# A helical minibinder against holo-[acyl-carrier-protein] synthase

An arginine stands out at the binding site on *Corynebacterium* holo-[acyl-carrier-protein] synthase, offering a partner a positive charge, a long side chain to lie against and a backbone open to hydrogen bonding. The partner here is an 85-residue minibinder. Every structure and every effect on binding is computed by a predictive model, and none is measured.

Target sequence: MFVGIDVVHVSAFSDQLEIPGSRFLEVFHPAELRRASAKPRRAEHLAGLWAAKEAFIKAWSQSRYGQAPLIAADAVVWADIEVVPDAWGRVKLQLHGDLPDNLHPEISISHDGDYATAICLVSPTP

Starting binder: GEEELIEAKENLDERMAPVREYLDNPDVELSDEAVKEFLEAAEEFARLSAPYVYSGKNPGFSPFAVLYDSRKLAKELIKKRKAEQ

Predicted complex (target, then binder):
Amino acid sequence: MFVGIDVVHVSAFSDQLEIPGSRFLEVFHPAELRRASAKPRRAEHLAGLWAAKEAFIKAWSQSRYGQAPLIAADAVVWADIEVVPDAWGRVKLQLHGDLPDNLHPEISISHDGDYATAICLVSPTP
Amino acid sequence: GEEELIEAKENLDERMAPVREYLDNPDVELSDEAVKEFLEAAEEFARLSAPYVYSGKNPGFSPFAVLYDSRKLAKELIKKRKAEQ
Repeated sequence: MFVGIDVVHVSAFSDQLEIPGSRFLEVFHPAELRRASAKPRRAEHLAGLWAAKEAFIKAWSQSRYGQAPLIAADAVVWADIEVVPDAWGRVKLQLHGDLPDNLHPEISISHDGDYATAICLVSPTP
Repeated sequence: GEEELIEAKENLDERMAPVREYLDNPDVELSDEAVKEFLEAAEEFARLSAPYVYSGKNPGFSPFAVLYDSRKLAKELIKKRKAEQ
């Protein structure tokens, strides 16, 4: 079992999204963007999702401690790491594309003030 | 250290702006020098960010986010230049 944690400064995150011509919004799966469009504070919501994606990558990278990461930092397909809510707003990760299906990620997201935080546990199976 | 990474991010941001204008506007030109400067800035940022992407240190921005933007722009730039041949 491996753990990753991330903290996102919402204002700094929002500034990155608002840069004219930025491709940063593409880090989100289309379903994530559709659900976020219904939120009153879209940037705060997306910051939580971004924190979860970063936490997942950190947790997975931790399984390679002492060795080079399996994926180059600039090669991550972030949209393939989808945060999916249930009817009560609890979240899970749905992995897409070429991401392994044996990682079994578990996540939790929290917001407080100008910060969003996420933790991810990864339990790879053979 | 961190100051060097922040300077590299600022330099990359400056070089990315003309690339975004070029990619998003069919009438905008981009010199070979501007392409070279952008690619060098992106590579330097990637090199300096390596010890920070997995660390708990927060430099005031997400290194992953900057790497995504610069890599995406580089890929689009190569594709557009290739299509103009």

That arginine, target R23, forms salt bridges with binder D24 and E76. Most other contacts come from the binder's third helix, which sets F64 and Y68 against a largely hydrophobic patch around target W78. Each candidate mutates the baseline, meaning the best binder so far.

## The third helix and its flanks

The first candidate combines D24→P in helix 1 with E76→D in helix 3. Both original acids pair with target R23, and E76 also lies near the like-charged target E26. Computed against the baseline, the pair is negative for binding. D76 keeps its salt bridge, but P24 has no stable contact, and binder Y68 loses its packing against target R23 and its hydrogen bond to target E26. Proline may both cost a charge pair and disturb its helix, although neither mutation is tested alone.

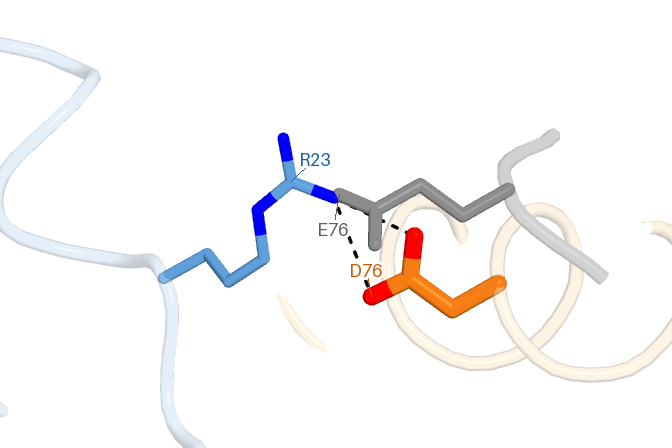
E76→D beside target R23, with the old side chain in gray, the new one in orange and the target in blue. Each close-up shows one of several predicted models, with close polar atoms joined by dashes; the text counts only contacts that most of the models share.

E76→D next accompanies L67→V, which replaces a helix 3 leucine resting on target A73 and D74. With these in place, the binder is predicted to underperform the baseline by a wide margin. D76 again pairs with target R23, but V67 makes no lasting contact, and binder F64 also parts from target A73. Valine is probably too short to span the gap, and its β-branching is less suited to a helix.

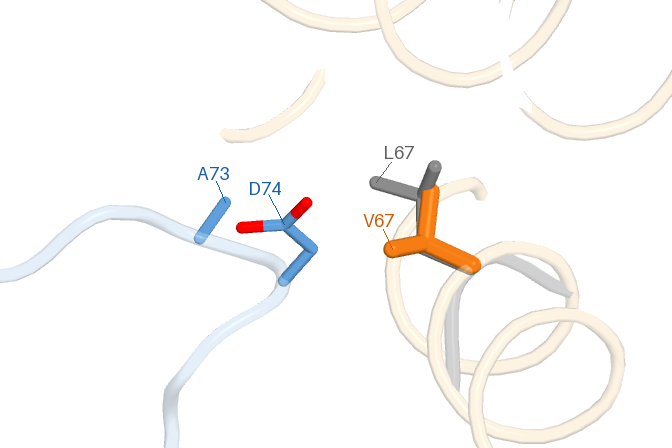
L67→V with target A73 and D74.

A65→M and Y68→F alter the central face of helix 3. The alanine touches target Q16 and F24, while the tyrosine lies against target R23, F24, E26, V27 and W78 and hydrogen-bonds to that glutamate. The mutations boost predicted affinity, and both enter the baseline. M65 extends to target F13 and W50, and F68 retains the ring's packing without the hydrogen bond. Greater nonpolar burial is a plausible cause, but the credit cannot be divided between them.

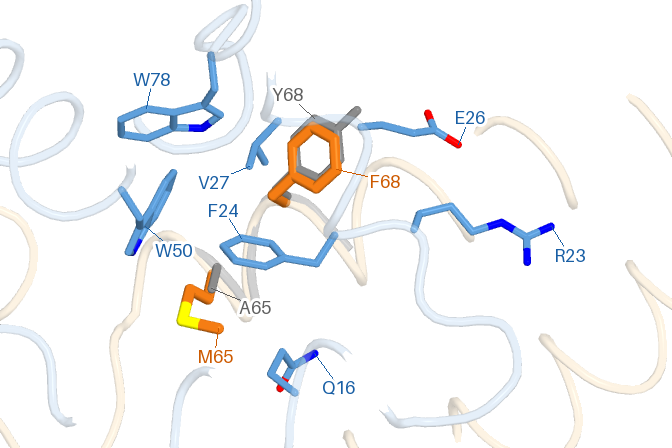
A65→M and Y68→F among target Q16, R23, F24, E26, V27, W50 and W78.

L67→K and F68→L replace the leucine on target A73 and D74 and the ring beside target V27 and W78. Once they are introduced, the design is predicted to become a far weaker binder. The model cannot place it reliably on the target, so no new contacts can be described. Removing a ring while adding a charge may erode the hydrophobic face that seats the helix.

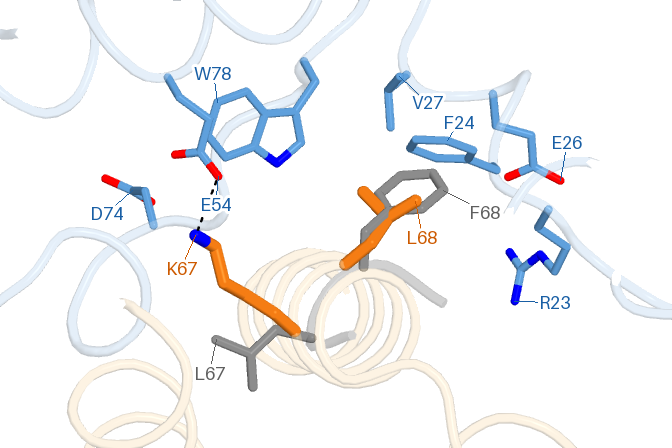
L67→K and F68→L with target R23, F24, E26, V27, E54, D74 and W78.

## The target loop and the binder's periphery

D69→E lengthens a helix 3 acid that hydrogen-bonds to target Q16 and S22 and to the backbone of target R23 and F24, where a loop enters a helix. Per the model, binding moves upward, and E69 joins the baseline. The glutamate gives up target Q16, keeps the other hydrogen bonds and now also lies against target S22 and R23. Its extra methylene probably adds packing while letting the carboxylate meet the backbone more comfortably.

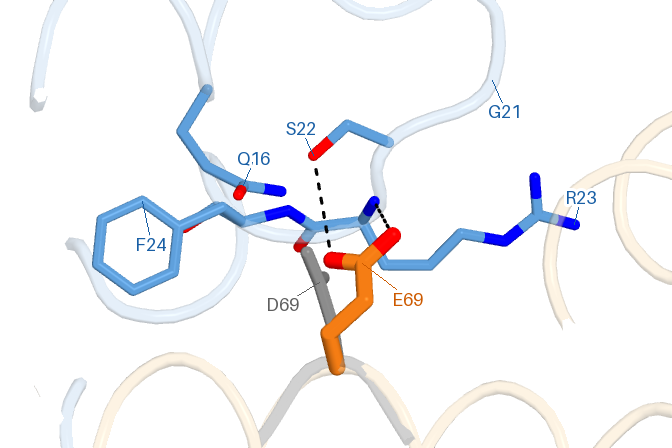
D69→E with target Q16, G21, S22, R23 and F24.

E29→K reverses the charge of a binder loop residue that has no regular contact with the target. For predicted binding it is likely a wash, and the baseline keeps E29. The lysine finds no partner either, presumably lying too far away for its charge to matter.

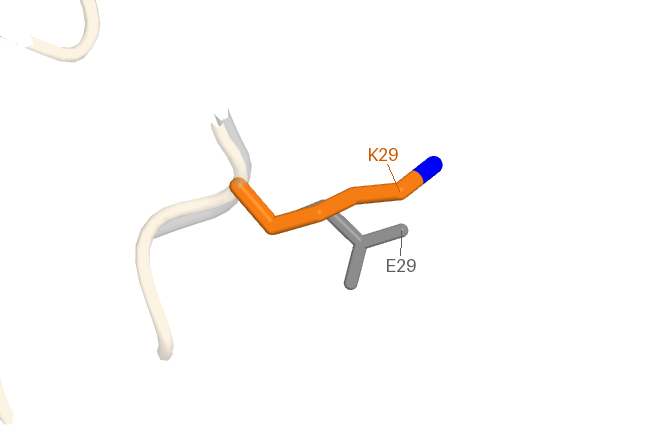
E29→K, with no target residue near enough to draw.

## The aromatic patch and the arginine rim

D24→L and F68→I replace an acid paired with target R23 and the ring spanning target R23, F24, E26, V27 and W78. The computed effect on binding is strongly negative relative to the baseline. L24 settles on target P20 and G21, while I68 gains target W50 but leaves target R23 and E26. Binder V53, F64 and L67 all lose target A73, suggesting that the binder sits differently as well as lacking a salt bridge.

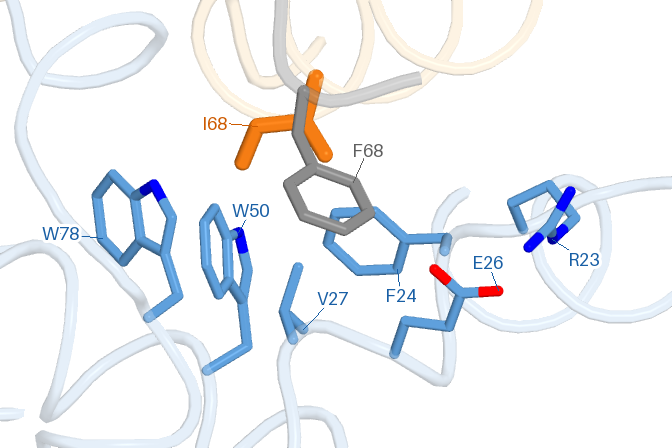
F68→I among target R23, F24, E26, V27, W50 and W78.

F68→Y and E69→D restore the starting residues at the ring beside target W78 and the acid beside target S22. With both in place, the modelled binder falls far short of the baseline. Y68 regains its hydrogen bond to target E26, and D69 keeps the glutamate's hydrogen bonds but not its packing against target R23. Further away, binder L67 loses target A73 and D74, and binder R71 loses its bond to the backbone of the latter. The shorter acid probably contributes, given the earlier result for D69→E, while the hydroxyl's share is unclear.

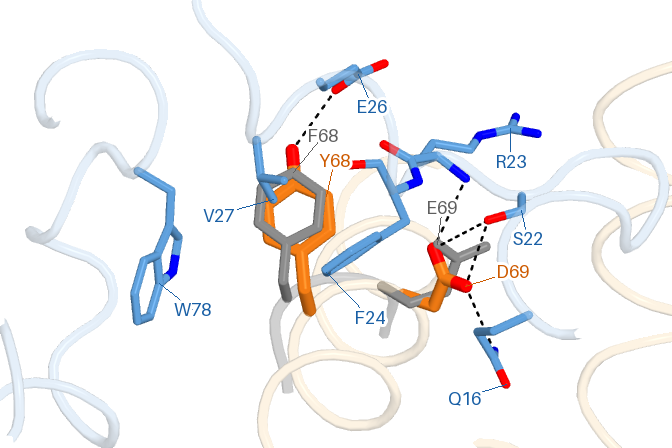
F68→Y and E69→D with target Q16, S22, R23, F24, E26, V27 and W78.

D24→Y and E76→Y exchange both acids that pair with target R23 for aromatic residues. The mutations compromise predicted affinity. Y24 rests on target G21, and Y76 lies against target R23 and E26, hydrogen-bonding to the latter, while binder L73 loses the arginine. These neutral contacts apparently do not repay the loss of the salt bridges.

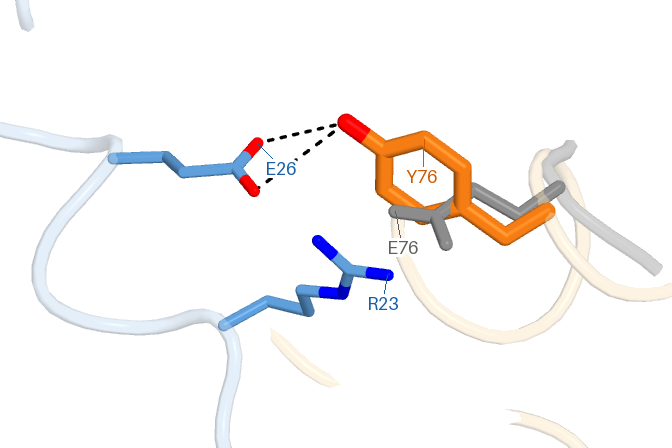
E76→Y beside target R23 and E26.

E69→R reverses the charge on the residue bonded to target S22 and the backbone of target R23 and F24. Once it is introduced, the design is expected to be a much weaker binder. R69 touches target I19 and S22 but makes none of those hydrogen bonds, and binder D24 and L73 both disengage from target R23. Backbone amides at the start of a helix generally favor an acceptor such as carboxylate, so arginine is probably mismatched here, and it may also repel the target's arginine.

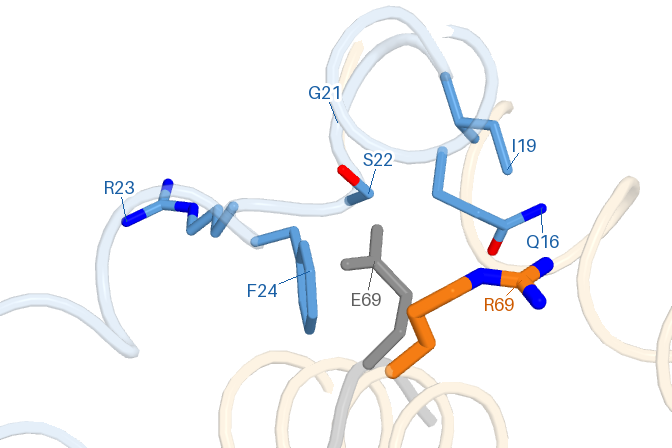
E69→R with target Q16, I19, G21, S22, R23 and F24.

## The second helix and the loop-facing side of the third

L48→R places a charge on helix 2, at a leucine that does not consistently meet the target. Per the model, binding moves neither up nor down, and the baseline is unchanged. R48 also stays clear of the target, which probably explains the indifference.

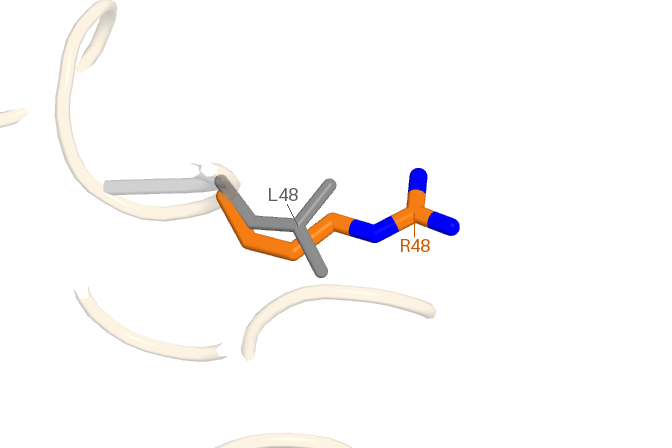
L48→R, with no target residue close enough to show.

E69→K and L73→F change the glutamate beside target S22 and a helix 3 leucine that leans on target R23. The pair is likely a large setback for predicted binding. F73 preserves the arginine contact, whereas K69 trades the glutamate's whole network for a hydrogen bond to target Q16. The resemblance to E69→R casts suspicion on the positive charge, although a cost from F73 cannot be excluded.

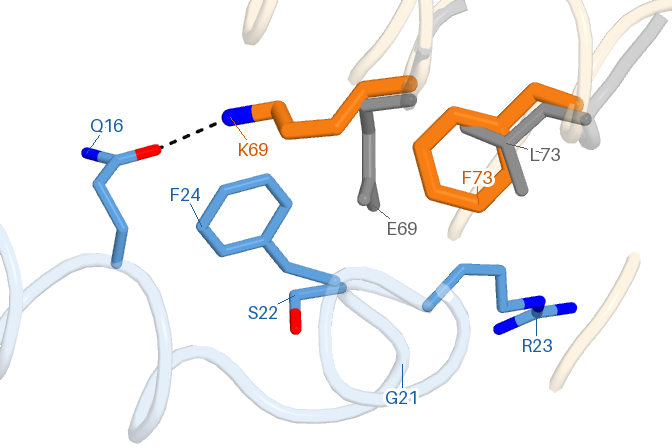
E69→K and L73→F with target Q16, G21, S22, R23 and F24.

A46→K changes a helix 2 alanine with no settled target contact, and M65→A trims the methionine lying on target F13, Q16, F24 and W50. Computed against the baseline, the combination is positive for binding, and both mutations are carried forward. K46 reaches target D74, packing against it and forming a salt bridge, while A65 touches only target F24. The new charge pair is an attractive explanation, but relief of crowding at position 65 is also possible. In either case, the methionine's wider contacts appear dispensable.

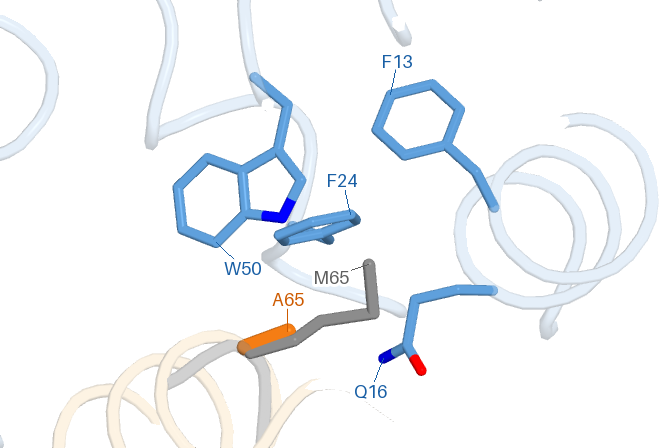
M65→A with target F13, Q16, F24 and W50.

## In and around the third helix

F68→Y, now made alone, adds a hydroxyl to a ring that in this baseline contacts target E26, V27 and W78. With it in place, the binder is predicted to match the baseline, which retains F68. The tyrosine has the same neighbors and forms no hydrogen bond to target E26. In this setting the ring seems to do the work, and the hydroxyl is merely tolerated.

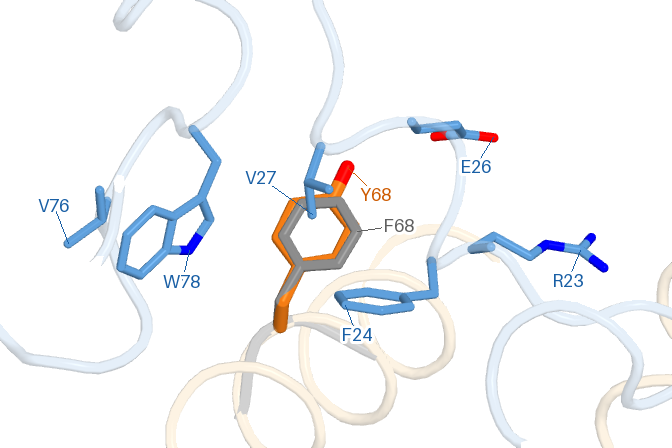
F68→Y among target R23, F24, E26, V27, V76 and W78.

P59→F lies in the loop before helix 3 and K79→E near that helix's end, and neither original residue has a persistent target contact. The mutations leave predicted affinity about where it was and are not retained. Neither the ring nor the acid engages the target, consistent with both positions lying outside the interface.

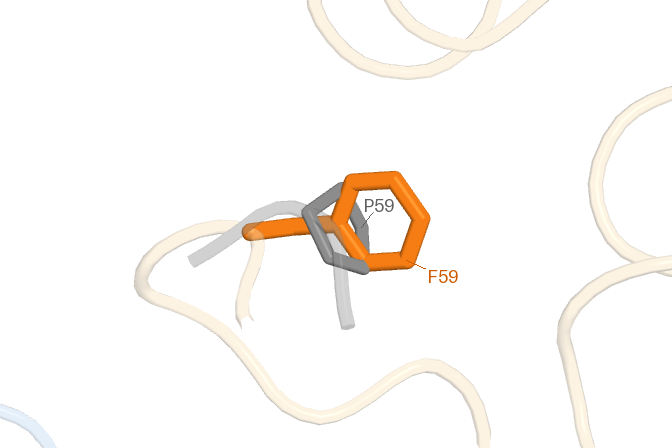
P59→F, with no target residue within drawing range.

F64→L and F68→H alter both central rings. The first lies against target W50, E54, I57, A73 and W78, and the second against target E26, V27 and W78. Once they are introduced, the design becomes a weaker binder in the model. L64 no longer reaches target I57, and H68 leaves target E26 while hydrogen-bonding to the backbone of target R23. Binder Y54 picks up target I57 and the backbone of target I71, but this apparently does not compensate for a smaller, more polar center.

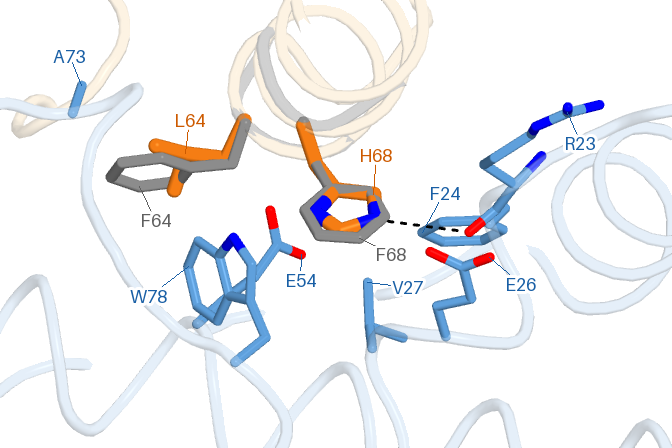
F64→L and F68→H with target R23, F24, E26, V27, E54, A73 and W78.

E29→K, at the loop position away from the target, is combined with E69→D, which shortens the acid contacting target S22, R23 and F24. Per the model, binding moves downward from the baseline. K29 remains unengaged. D69 holds target S22 and gains a hydrogen bond to target Q16, but loses the backbone of target F24 and its packing against target R23. Since E29→K alone is neutral on an earlier baseline, the shorter acid is the probable cause.

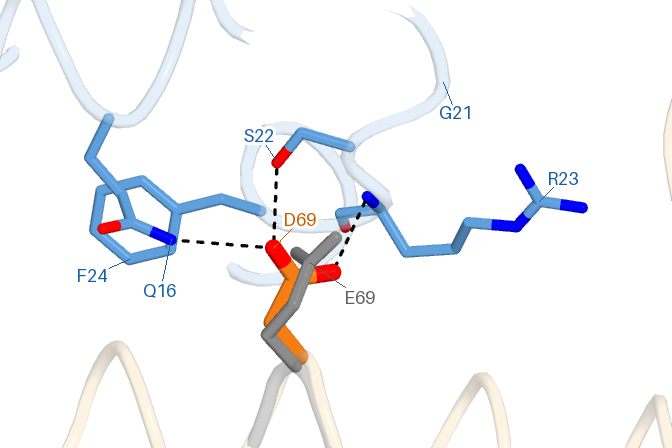
E69→D with target Q16, G21, S22, R23 and F24.

## The interface as a whole

The best design carries A46→K, Y68→F and D69→E, with position 65 back at alanine. It is predicted to bind far better than the starting binder, and its interface is modelled with confidence.

Final binder: GEEELIEAKENLDERMAPVREYLDNPDVELSDEAVKEFLEAAEEFKRLSAPYVYSGKNPGFSPFAVLFESRKLAKELIKKRKAEQ

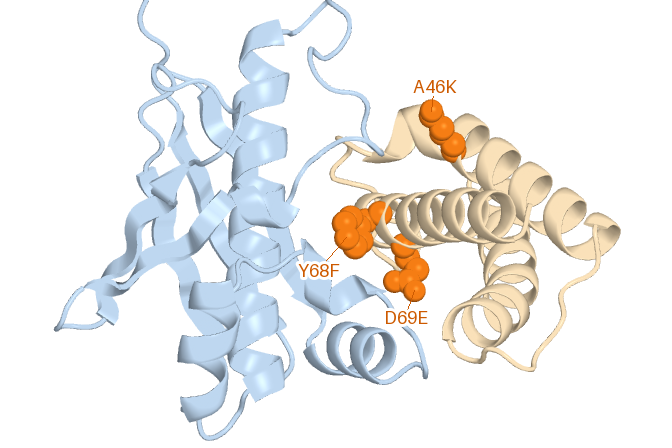
The final complex, with the target in pale blue, the binder in pale orange and side chains that differ from the start as orange spheres.

The predictions favor a helix that presents aromatic rings at binder positions 64 and 68 to the patch around target W78, flanked by leucine at 67 against target A73 and D74. Phenylalanine and tyrosine serve about equally at 68 in the final setting. Candidates with aliphatic residues or histidine in place of the rings, or with valine or lysine at 67, all fare worse, though each carries a second mutation.

The clearest preference is for glutamate at binder position 69, which reaches target S22 and the backbone of target R23 and F24. Aspartate appears too short, and a positive charge there is best avoided.

Around this center, the predictions favor complementary charges: acids at binder positions 24 and 76 for target R23, and lysine at 46 for target D74, alongside alanine at 65. These preferences rest on paired mutations and are less certain. The substitutions tried at binder positions 29, 48, 59 and 79, away from the target, offer no predicted gain.